Mutating a minibinder against a GIY-YIG nuclease

Our target is a GIY-YIG nuclease from Alphaproteobacteria, possibly a single domain of a larger protein. The site spans strands and loops that display aromatic and aliphatic side chains, along with helices rich in arginine and lysine.

Here is the target sequence: MSGGTYFVYMLATRRDGPIYVGVTNNLVRRVQEHKSHAVRSFTQHYNVDRLVYWEVFDEPALAIDREKQLKKWRRAWKIALIQKDNPDWLDRFGELCGDRQNGNE

We begin with this helical minibinder of 91 residues: MEEEARRLLRHPRDVKEDIKDLFEDEEASPKERVALLLTRLAGRLEDGYSPEEVERDYGEAIARIGEEYFDDPEEFKEEVERYIREVAEEQ

This is the structural model for those sequences.
């Protein structure tokens, strides 16, 4: 059954910094856009462009509902989601880059 | 197909919740607060909202940040509107 892919994601400025929650149908493109707009932002070095977390869905309604839920969550709960697999708040965008080649061929 | 998927994600949003979320982190610095605002505006433009819709829907948040953090709130508002136009032109 053919369907699109949808993502709910979180961006951060820094470790333990402000969190942005978003939804998209193309996570790589959307994060690239955030990073590109950050370079031209008149706020300069306080850009919300570090991809710290995401979830994958196969229906847009599910992704939209999840985005709304996360926006209502307490900050501490969002932090717990991030830190489960990303305790150091590293920018995980590199994991999404196109032809990710695995050393295990 | 990508345009159809983007249209499906352009579901009406609760702008009130977006604005509330923008101010939720009380420890965010003024510059971080502005960065969150600009990120939200850019995200809406990338979702296909027009500059007019974004300026209308988020005008109150823009005014609040300008009044709270800047000596010249009108100048801040003009800078944000310019940013909106620049992002929209890059669609």
């Amino acid at each position: 059954m053919s369907g699109g892919t949808y993502f709910v994601y979180m961006l951060a400025t820094r470790r333990d910094g402000p969190i942005y929650v978003g939804v998209t149908n193309n996570l790589v493109r959307r994060v690239q856009e955030h990073k590109s707009h950050a370079v031209r932002s008149f706020t300069q070095h306080y850009n919300v462009d570090r991809l710290v977390y995401w979830e994958v869905f196969d229906e847009p309604a599910l992704a939209i509902d999840r985005e709304k839920q996360l926006k209502k969550w307490r900050r501490a709960w969002k932090i717990a989601l991030i830190q489960k697999d990303n305790p150091d708040w590293l920018d995980r965008f590199g994991e999404l880059c196109g032809d990710r080649q695995n050393g295990n061929e | 197909m990508e345009e159809e998927a983007r249209r499906l994600l352009r579901h009406p949003r609760d702008v009130k919740e977006d604005i509330k979320d923008l101010f939720e982190d009380e420890e965010a610095s003024p510059k971080e607060r502005v960065a969150l605002l600009l990120t939200r505006l850019a995200g809406r433009l990338e979702d296909g909202y027009s500059p007019e819709e974004v300026e209308r829907d988020y005008g109150e948040a823009i005014a609040r940040i300008g009044e709270e953090y800047f000596d010249d709130p009108e100048e801040f508002k003009e800078e944000v509107e310019r940013y909106i136009r620049e992002v929209a032109e890059e669609q």

The binder's third helix lies across target Pro18, Tyr20, Phe42, Tyr46 and Val48 and reaches Arg30 and His37. Its first helix meets the target around Tyr6 and Ile64, its second faces target Lys71, Lys72 and Lys78, and its fifth runs past target His37, Arg40 and Phe42.

All the structures are predicted, and every verdict on binding is computed from their interfaces rather than measured. In each round, one mutation is made in the best design so far, which we call the parent.

Round 1. We start in the binder's third helix with alanine 35 to glutamine, and the design ranks worse. Alanine rests against target Tyr46; glutamine keeps that contact and also reaches Val48. Elsewhere, the losses include the salt bridge from binder Asp21 to target Lys78. A polar amide may sit poorly against these largely nonpolar neighbours. The starting design remains the parent.

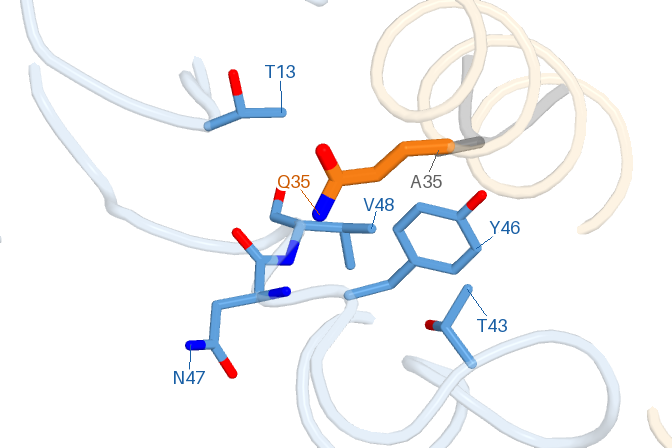
Alanine 35 to glutamine, with the old side chain in gray, the new one in orange, and target residues including Thr43, Tyr46 and Val48 in blue. Throughout, dashed lines are the polar contacts of just the one model drawn; the text goes by what most predictions agree on, which may be fewer bonds.

Round 2. Further along that helix comes glutamate 46 to methionine. Predicted affinity rises. Glutamate forms a salt bridge with target Arg30 and a hydrogen bond with His37, but lies close to the like charge of target Glu33. Methionine lies against all of these and adds His34, while its backbone hydrogen-bonds to Arg30. Less repulsion and broader packing plausibly outweigh the lost salt bridge. We carry Met46 forward.

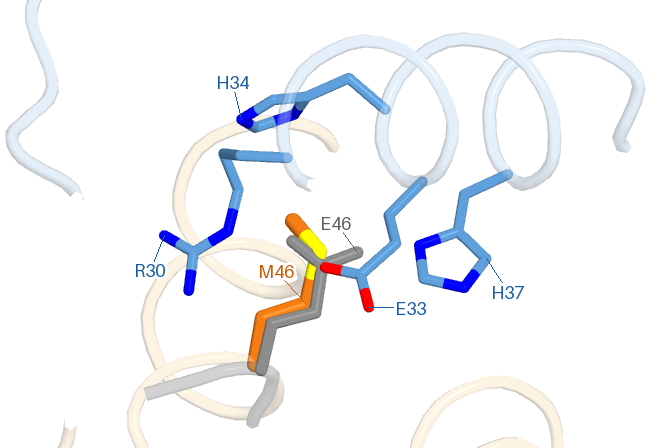
Glutamate 46 to methionine, beside target Arg30, Glu33, His34 and His37.

Round 3. Arginine 40 to methionine, also in the binder's third helix, is expected to enhance affinity. Both side chains contact target Tyr20, but arginine brings a positive charge near target Lys71. With methionine there, binder Asp14 forms a salt bridge to that lysine, although binder Glu86 loses one to the target's Arg40. The likely benefit is keeping the aromatic ring covered without the repulsion. Met40 joins the parent.

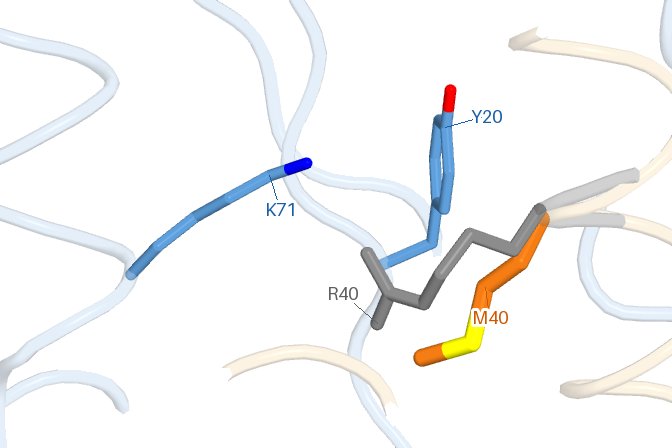
Arginine 40 to methionine, with target Tyr20 and Lys71.

Round 4. In the loop after the first helix, histidine 11 to methionine leaves the ranking about the same. Histidine touches target Ile64 and Lys68 and hydrogen-bonds to Glu67, whereas methionine finds no lasting partner. Binder Arg13 picks up a salt bridge with Glu67, which may compensate, though binder Asp14 lets go of target Lys71. We keep His11.

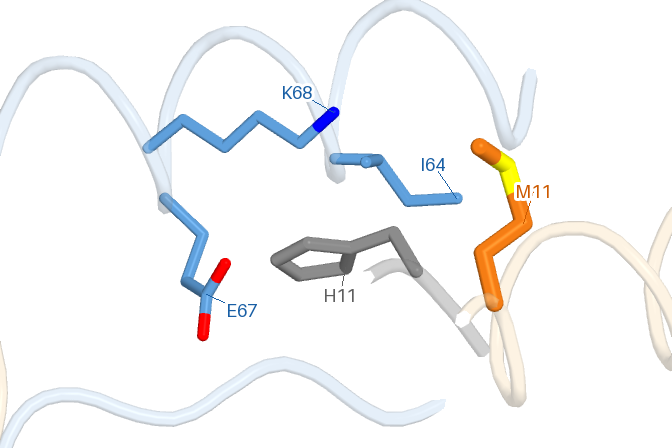
Histidine 11 to methionine, near target Ile64, Glu67 and Lys68.

Round 5. With leucine 9 to phenylalanine, in the first helix, predicted affinity holds steady. Leucine covers target Tyr6, Thr24, Asn25, Pro60 and Ile64. The ring covers nearly the same patch, trading Pro60 for Val23, so one hydrophobic side chain seems to stand in for the other. The parent is unchanged.

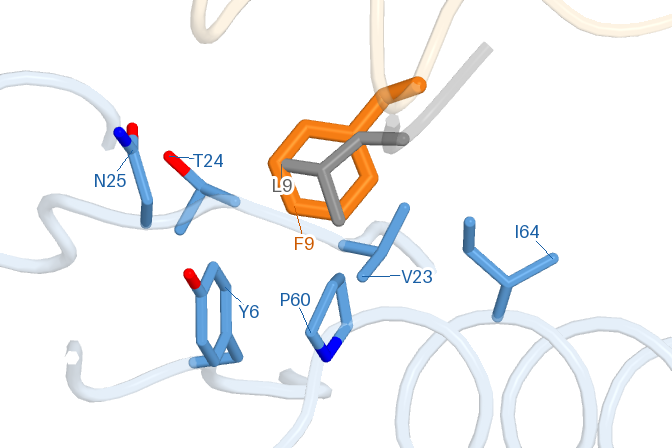
Leucine 9 to phenylalanine, among target Tyr6, Val23, Thr24, Asn25, Pro60 and Ile64.

Round 6. Back in the third helix we have methionine 46 to glycine, and predicted affinity falls. The packing against target Arg30, Glu33, His34 and His37 disappears, and glycine offers only a backbone hydrogen bond to Arg30. That loss probably explains the result, and glycine's flexibility may also loosen the helix. Met46 stays.

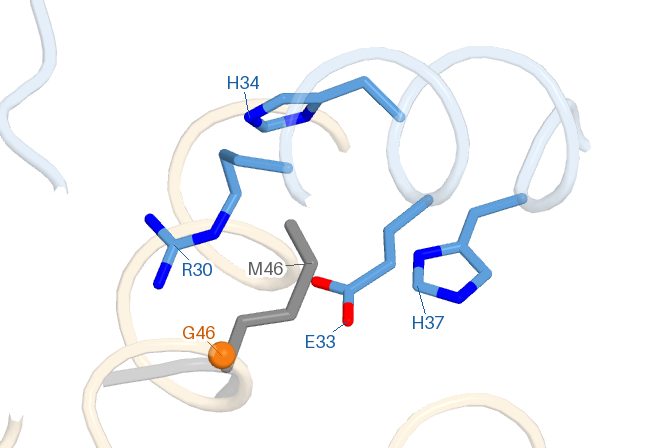
Methionine 46 to glycine, with target Arg30, Glu33, His34 and His37.

Round 7. A turn earlier in the helix, alanine 42 to isoleucine ranks worse. Alanine only grazes target His37, and isoleucine makes fuller contact with it, so the contacts alone do not explain the drop. Perhaps a bulky, beta-branched side chain fits this helical position less comfortably. We retain alanine.

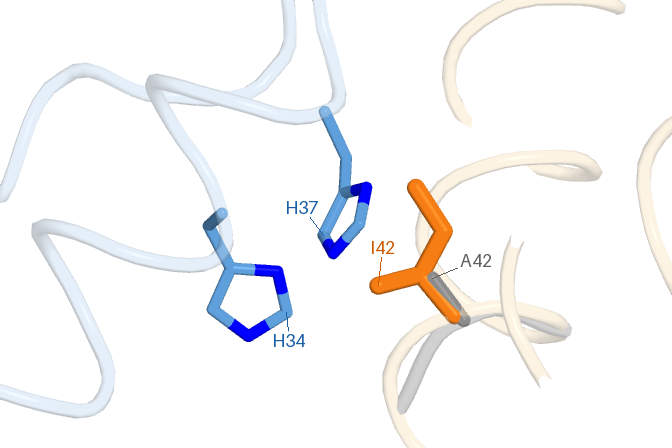
Alanine 42 to isoleucine, next to target His34 and His37.

Round 8. Now take leucine 36 to glutamate, again in the third helix. Predicted affinity falls sharply. Leucine nestles among target Pro18, Tyr20 and Val48, while glutamate keeps only Pro18. Other contacts go too, including the salt bridge from binder Asp14 to target Lys71. A carboxylate is costly to pull out of water, and this hydrophobic patch presumably offers little in return. Leu36 remains.

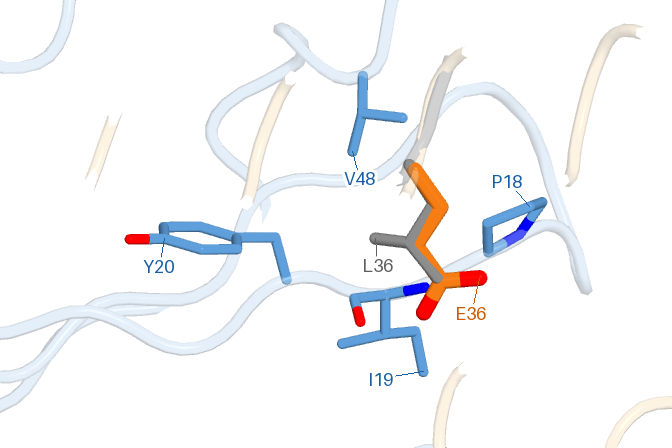
Leucine 36 to glutamate, with target Pro18, Ile19, Tyr20 and Val48.

Round 9. Leucine 9 to isoleucine, in the first helix, ranks level with the parent. Isoleucine touches only target Val23 in place of leucine's broad patch, and binder His11 loses contact with target Ile64. Taken with the phenylalanine result, this suggests that the exact packing here matters little. Leucine stays.

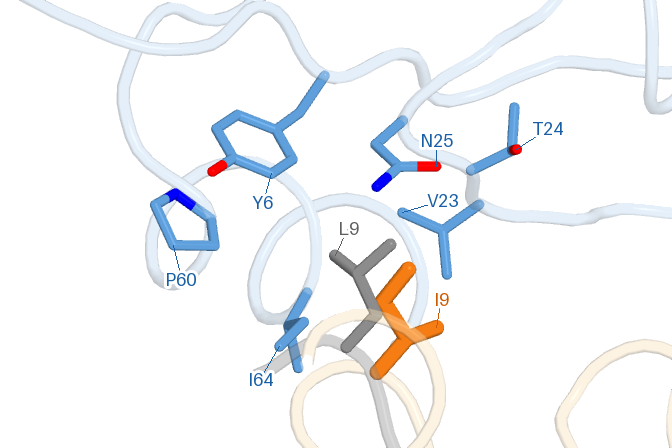
Leucine 9 to isoleucine, shown with target residues including Tyr6, Val23, Pro60 and Ile64.

Round 10. In the same helix, alanine 5 to threonine is expected to make little difference to affinity. Alanine sits against target Asn25; threonine just brushes Asn25 and Tyr6, and binder Leu9 loses touch with target Tyr6 and Pro60. This region again appears forgiving. The parent keeps Ala5.

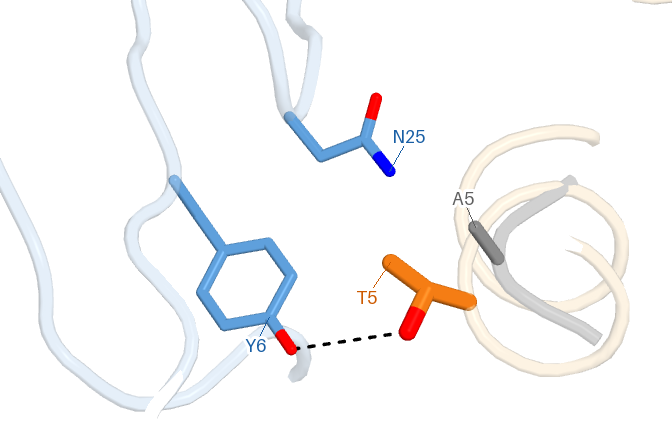
Alanine 5 to threonine, beside target Tyr6 and Asn25.

Round 11. We move to the fifth helix for glutamate 79 to arginine, and the design ranks better. Both residues lean on target Phe42, and the one new contact is between binder Tyr83 and target Ser41. Arginine's positive, flat headgroup may suit an aromatic ring better than a carboxylate does, but the contacts do not establish that. Arg79 enters the parent alongside Met40 and Met46.

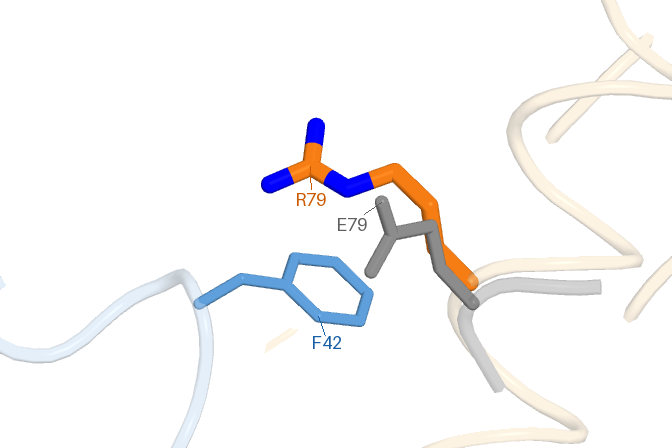
Glutamate 79 to arginine, with target Phe42.

Round 12. For alanine 5 to phenylalanine, in the first helix, predicted affinity is essentially unchanged. Beyond alanine's contact with target Asn25, the ring reaches Tyr6, Val23, Thr24, Pro60 and Ile64. However, binder Leu9 gives up target Tyr6 and Thr24, and binder Glu2 loses its salt bridge to target Arg29. The ring seems largely to take over surface that was already covered. We do not keep it.

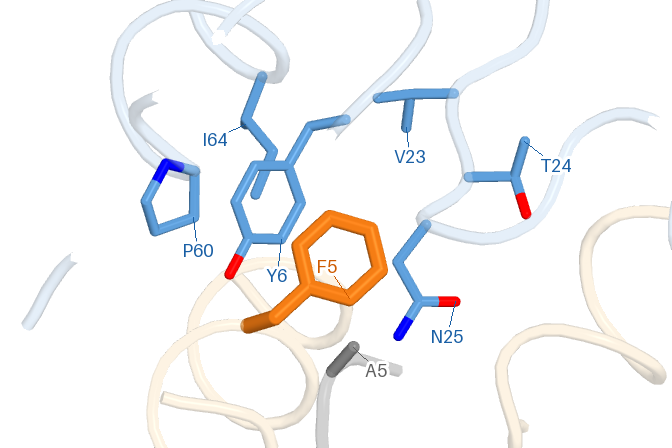
Alanine 5 to phenylalanine, with the old binder laid onto the new pose, near target Tyr6, Val23, Thr24, Asn25, Pro60 and Ile64.

Round 13. Early in the third helix, lysine 31 to valine is expected to reduce affinity. Lysine lies against target Tyr46, and valine touches both Tyr46 and Thr43, while binder Leu9 loses target Pro60. These contacts give no clear cause. Lysine's long, positively charged chain may suit the tyrosine ring better, and valine is less at home in a helix. Lys31 is retained.

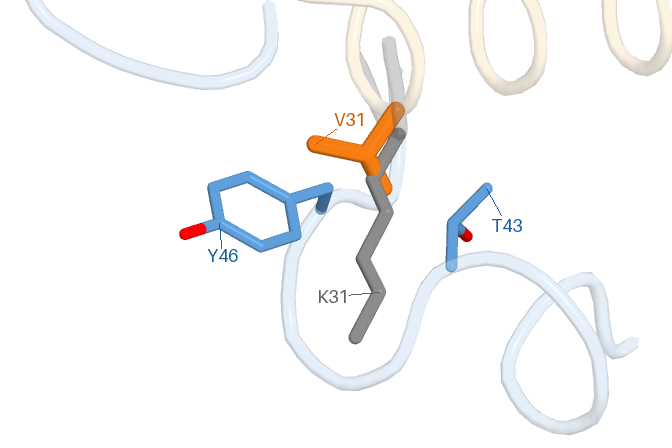
Lysine 31 to valine, beside target Thr43 and Tyr46.

Round 14. The second helix takes glutamate 17 to aspartate, and the ranking hardly moves. Glutamate lies along target Lys71 and Lys72; aspartate still touches Lys71 and forms a salt bridge with Lys72. Either acid appears to suit this positive surface. We stay with Glu17.

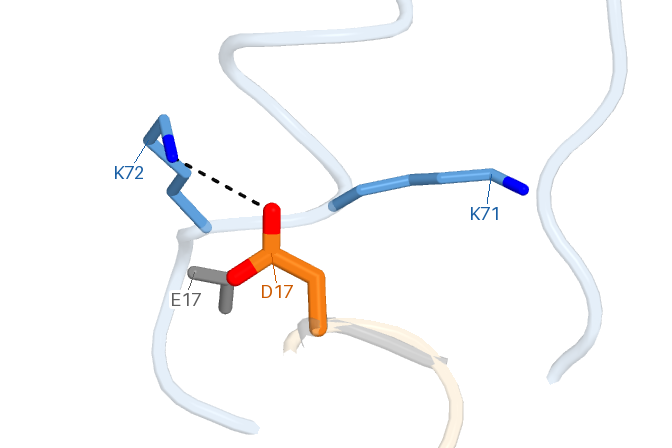
Glutamate 17 to aspartate, with target Lys71 and Lys72.

Round 15. Methionine 46 to glycine, now in the parent carrying Arg79, ranks worse. As in round 6, the third helix loses its side-chain cover of target Arg30, Glu33, His34 and His37 at this position and makes just a backbone hydrogen bond to Arg30. No other contact changes, which strengthens the inference that methionine itself contributes. The parent keeps it.

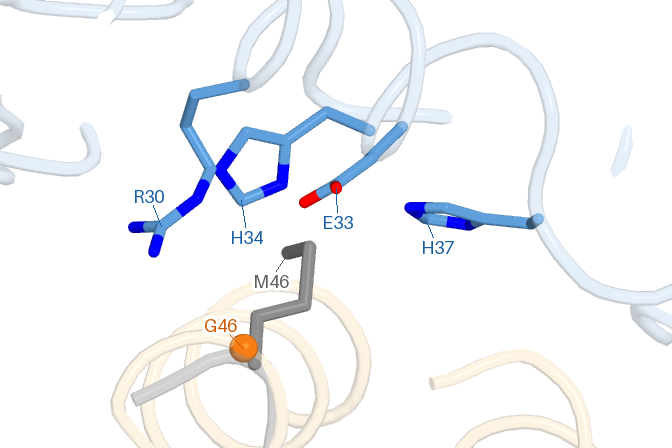
Methionine 46 to glycine, facing target Arg30, Glu33, His34 and His37.

Round 16. With alanine 35 to tryptophan, in the third helix, predicted affinity stays about where it was. In place of target Tyr46, the indole contacts Leu11, Ala12, Thr13, Pro18 and Asp49, with a hydrogen bond to Asp49. Meanwhile binder Glu32 loses target Tyr46 and binder Thr39 loses target Val48, so gains and losses may cancel. Size alone is therefore unlikely to explain the glutamine result in round 1. Ala35 stays.

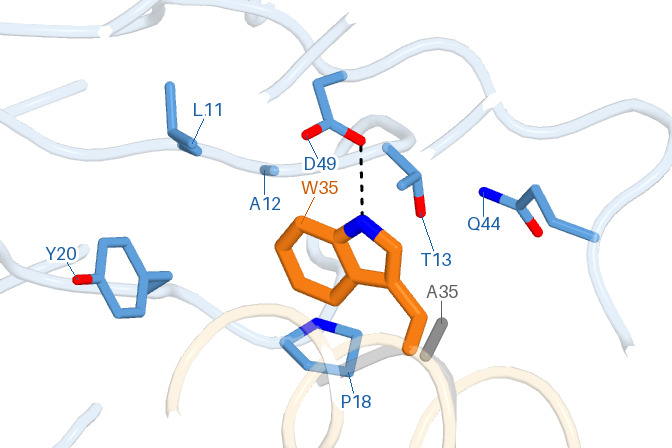
Alanine 35 to tryptophan, among target residues including Leu11, Thr13, Pro18 and Asp49.

Round 17. Arginine 13 to tryptophan, in the loop before the second helix, ranks on a par with the parent. Arginine has no stable target contact in this parent, and tryptophan only skims target Lys71. A large ring presumably adds little when it meets so little surface. We keep arginine.

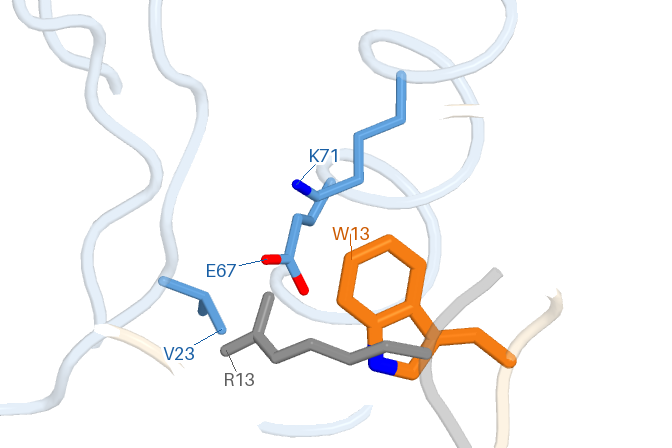
Arginine 13 to tryptophan, near target Val23, Glu67 and Lys71.

Round 18. In the loop after the second helix, aspartate 25 to proline has no clear effect on predicted affinity. Proline gives up aspartate's salt bridge to target Arg75, but still touches that residue and adds target Pro18. The new nonpolar contact may offset the lost charge pair. Asp25 remains.

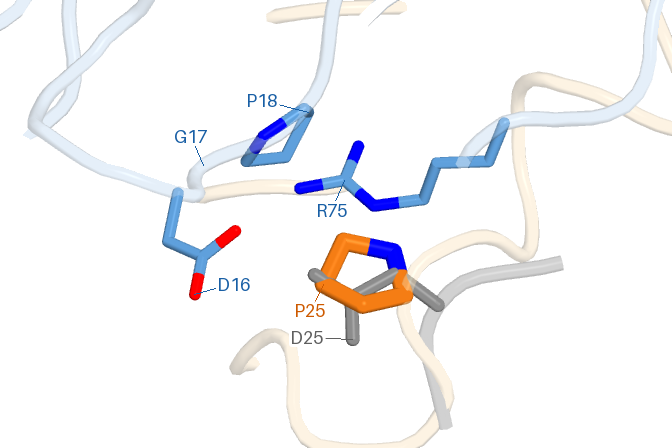
Aspartate 25 to proline, with target Asp16, Gly17, Pro18 and Arg75.

Round 19. In the fifth helix we have valine 87 to glutamate, and predicted affinity falls. Valine rests on target His37. Glutamate keeps that contact, hydrogen-bonds to His37 and forms a salt bridge with target Arg40, but binder Glu90 loses those same polar bonds. The new acid seems to displace its neighbour while crowding negative charges a turn apart. Val87 stays.

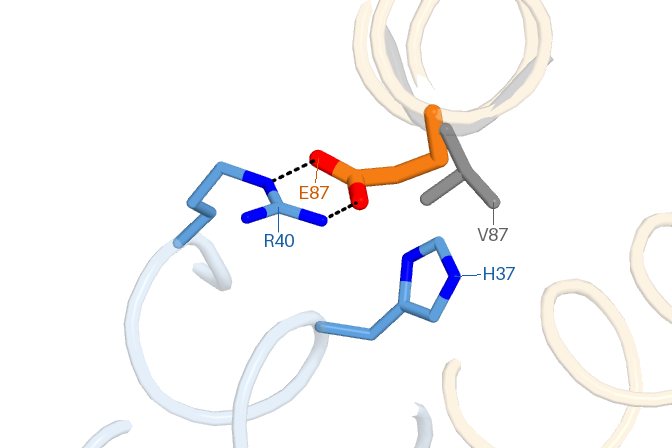
Valine 87 to glutamate, beside target His37 and Arg40.

The best design overall is thus the parent from round 11, combining glutamate 46 to methionine, arginine 40 to methionine and glutamate 79 to arginine. It ranks far better than the start, and its interface is predicted with confidence.

Its sequence is: MEEEARRLLRHPRDVKEDIKDLFEDEEASPKERVALLLTMLAGRLMDGYSPEEVERDYGEAIARIGEEYFDDPEEFKERVERYIREVAEEQ

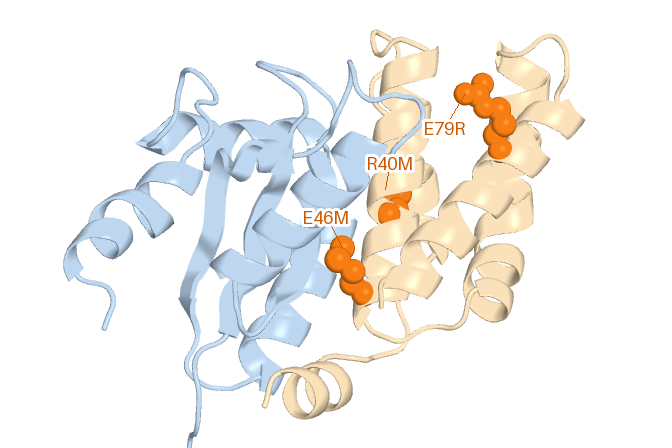
The whole final complex, with the target in pale blue, the binder in pale orange, and the changed side chains Met40, Met46 and Arg79 as orange spheres.

So what does this target want from a binder? The predictions favor a third helix that presents uncharged, hydrophobic side chains at its key positions: Leu36 against target Pro18 and Tyr20, Met40 on target Tyr20, and Met46 across target Arg30, Glu33, His34 and His37. In that helix they also prefer alanine to isoleucine at 42 and lysine to valine at 31, while position 35 accepts alanine or tryptophan more readily than glutamine. In the fifth helix they favor Arg79 on target Phe42 and Val87 on target His37, leaving binder Glu90 to pair with target Arg40.

Around this core, binder Asp18, Asp21 and Asp47 pair with target Lys71, Lys78 and Arg30 respectively, though no round tests them directly. Binder positions 5, 9, 11, 13, 17 and 25 tolerate the substitutions tried, without gain.

Above all, the predictions argue against an acid at binder position 36. They also disfavor removing the side chain at 46, and they suggest avoiding like charges beside target Glu33 and Lys71. Added contacts bring no predicted benefit in the rounds where a new side chain takes them from its neighbour.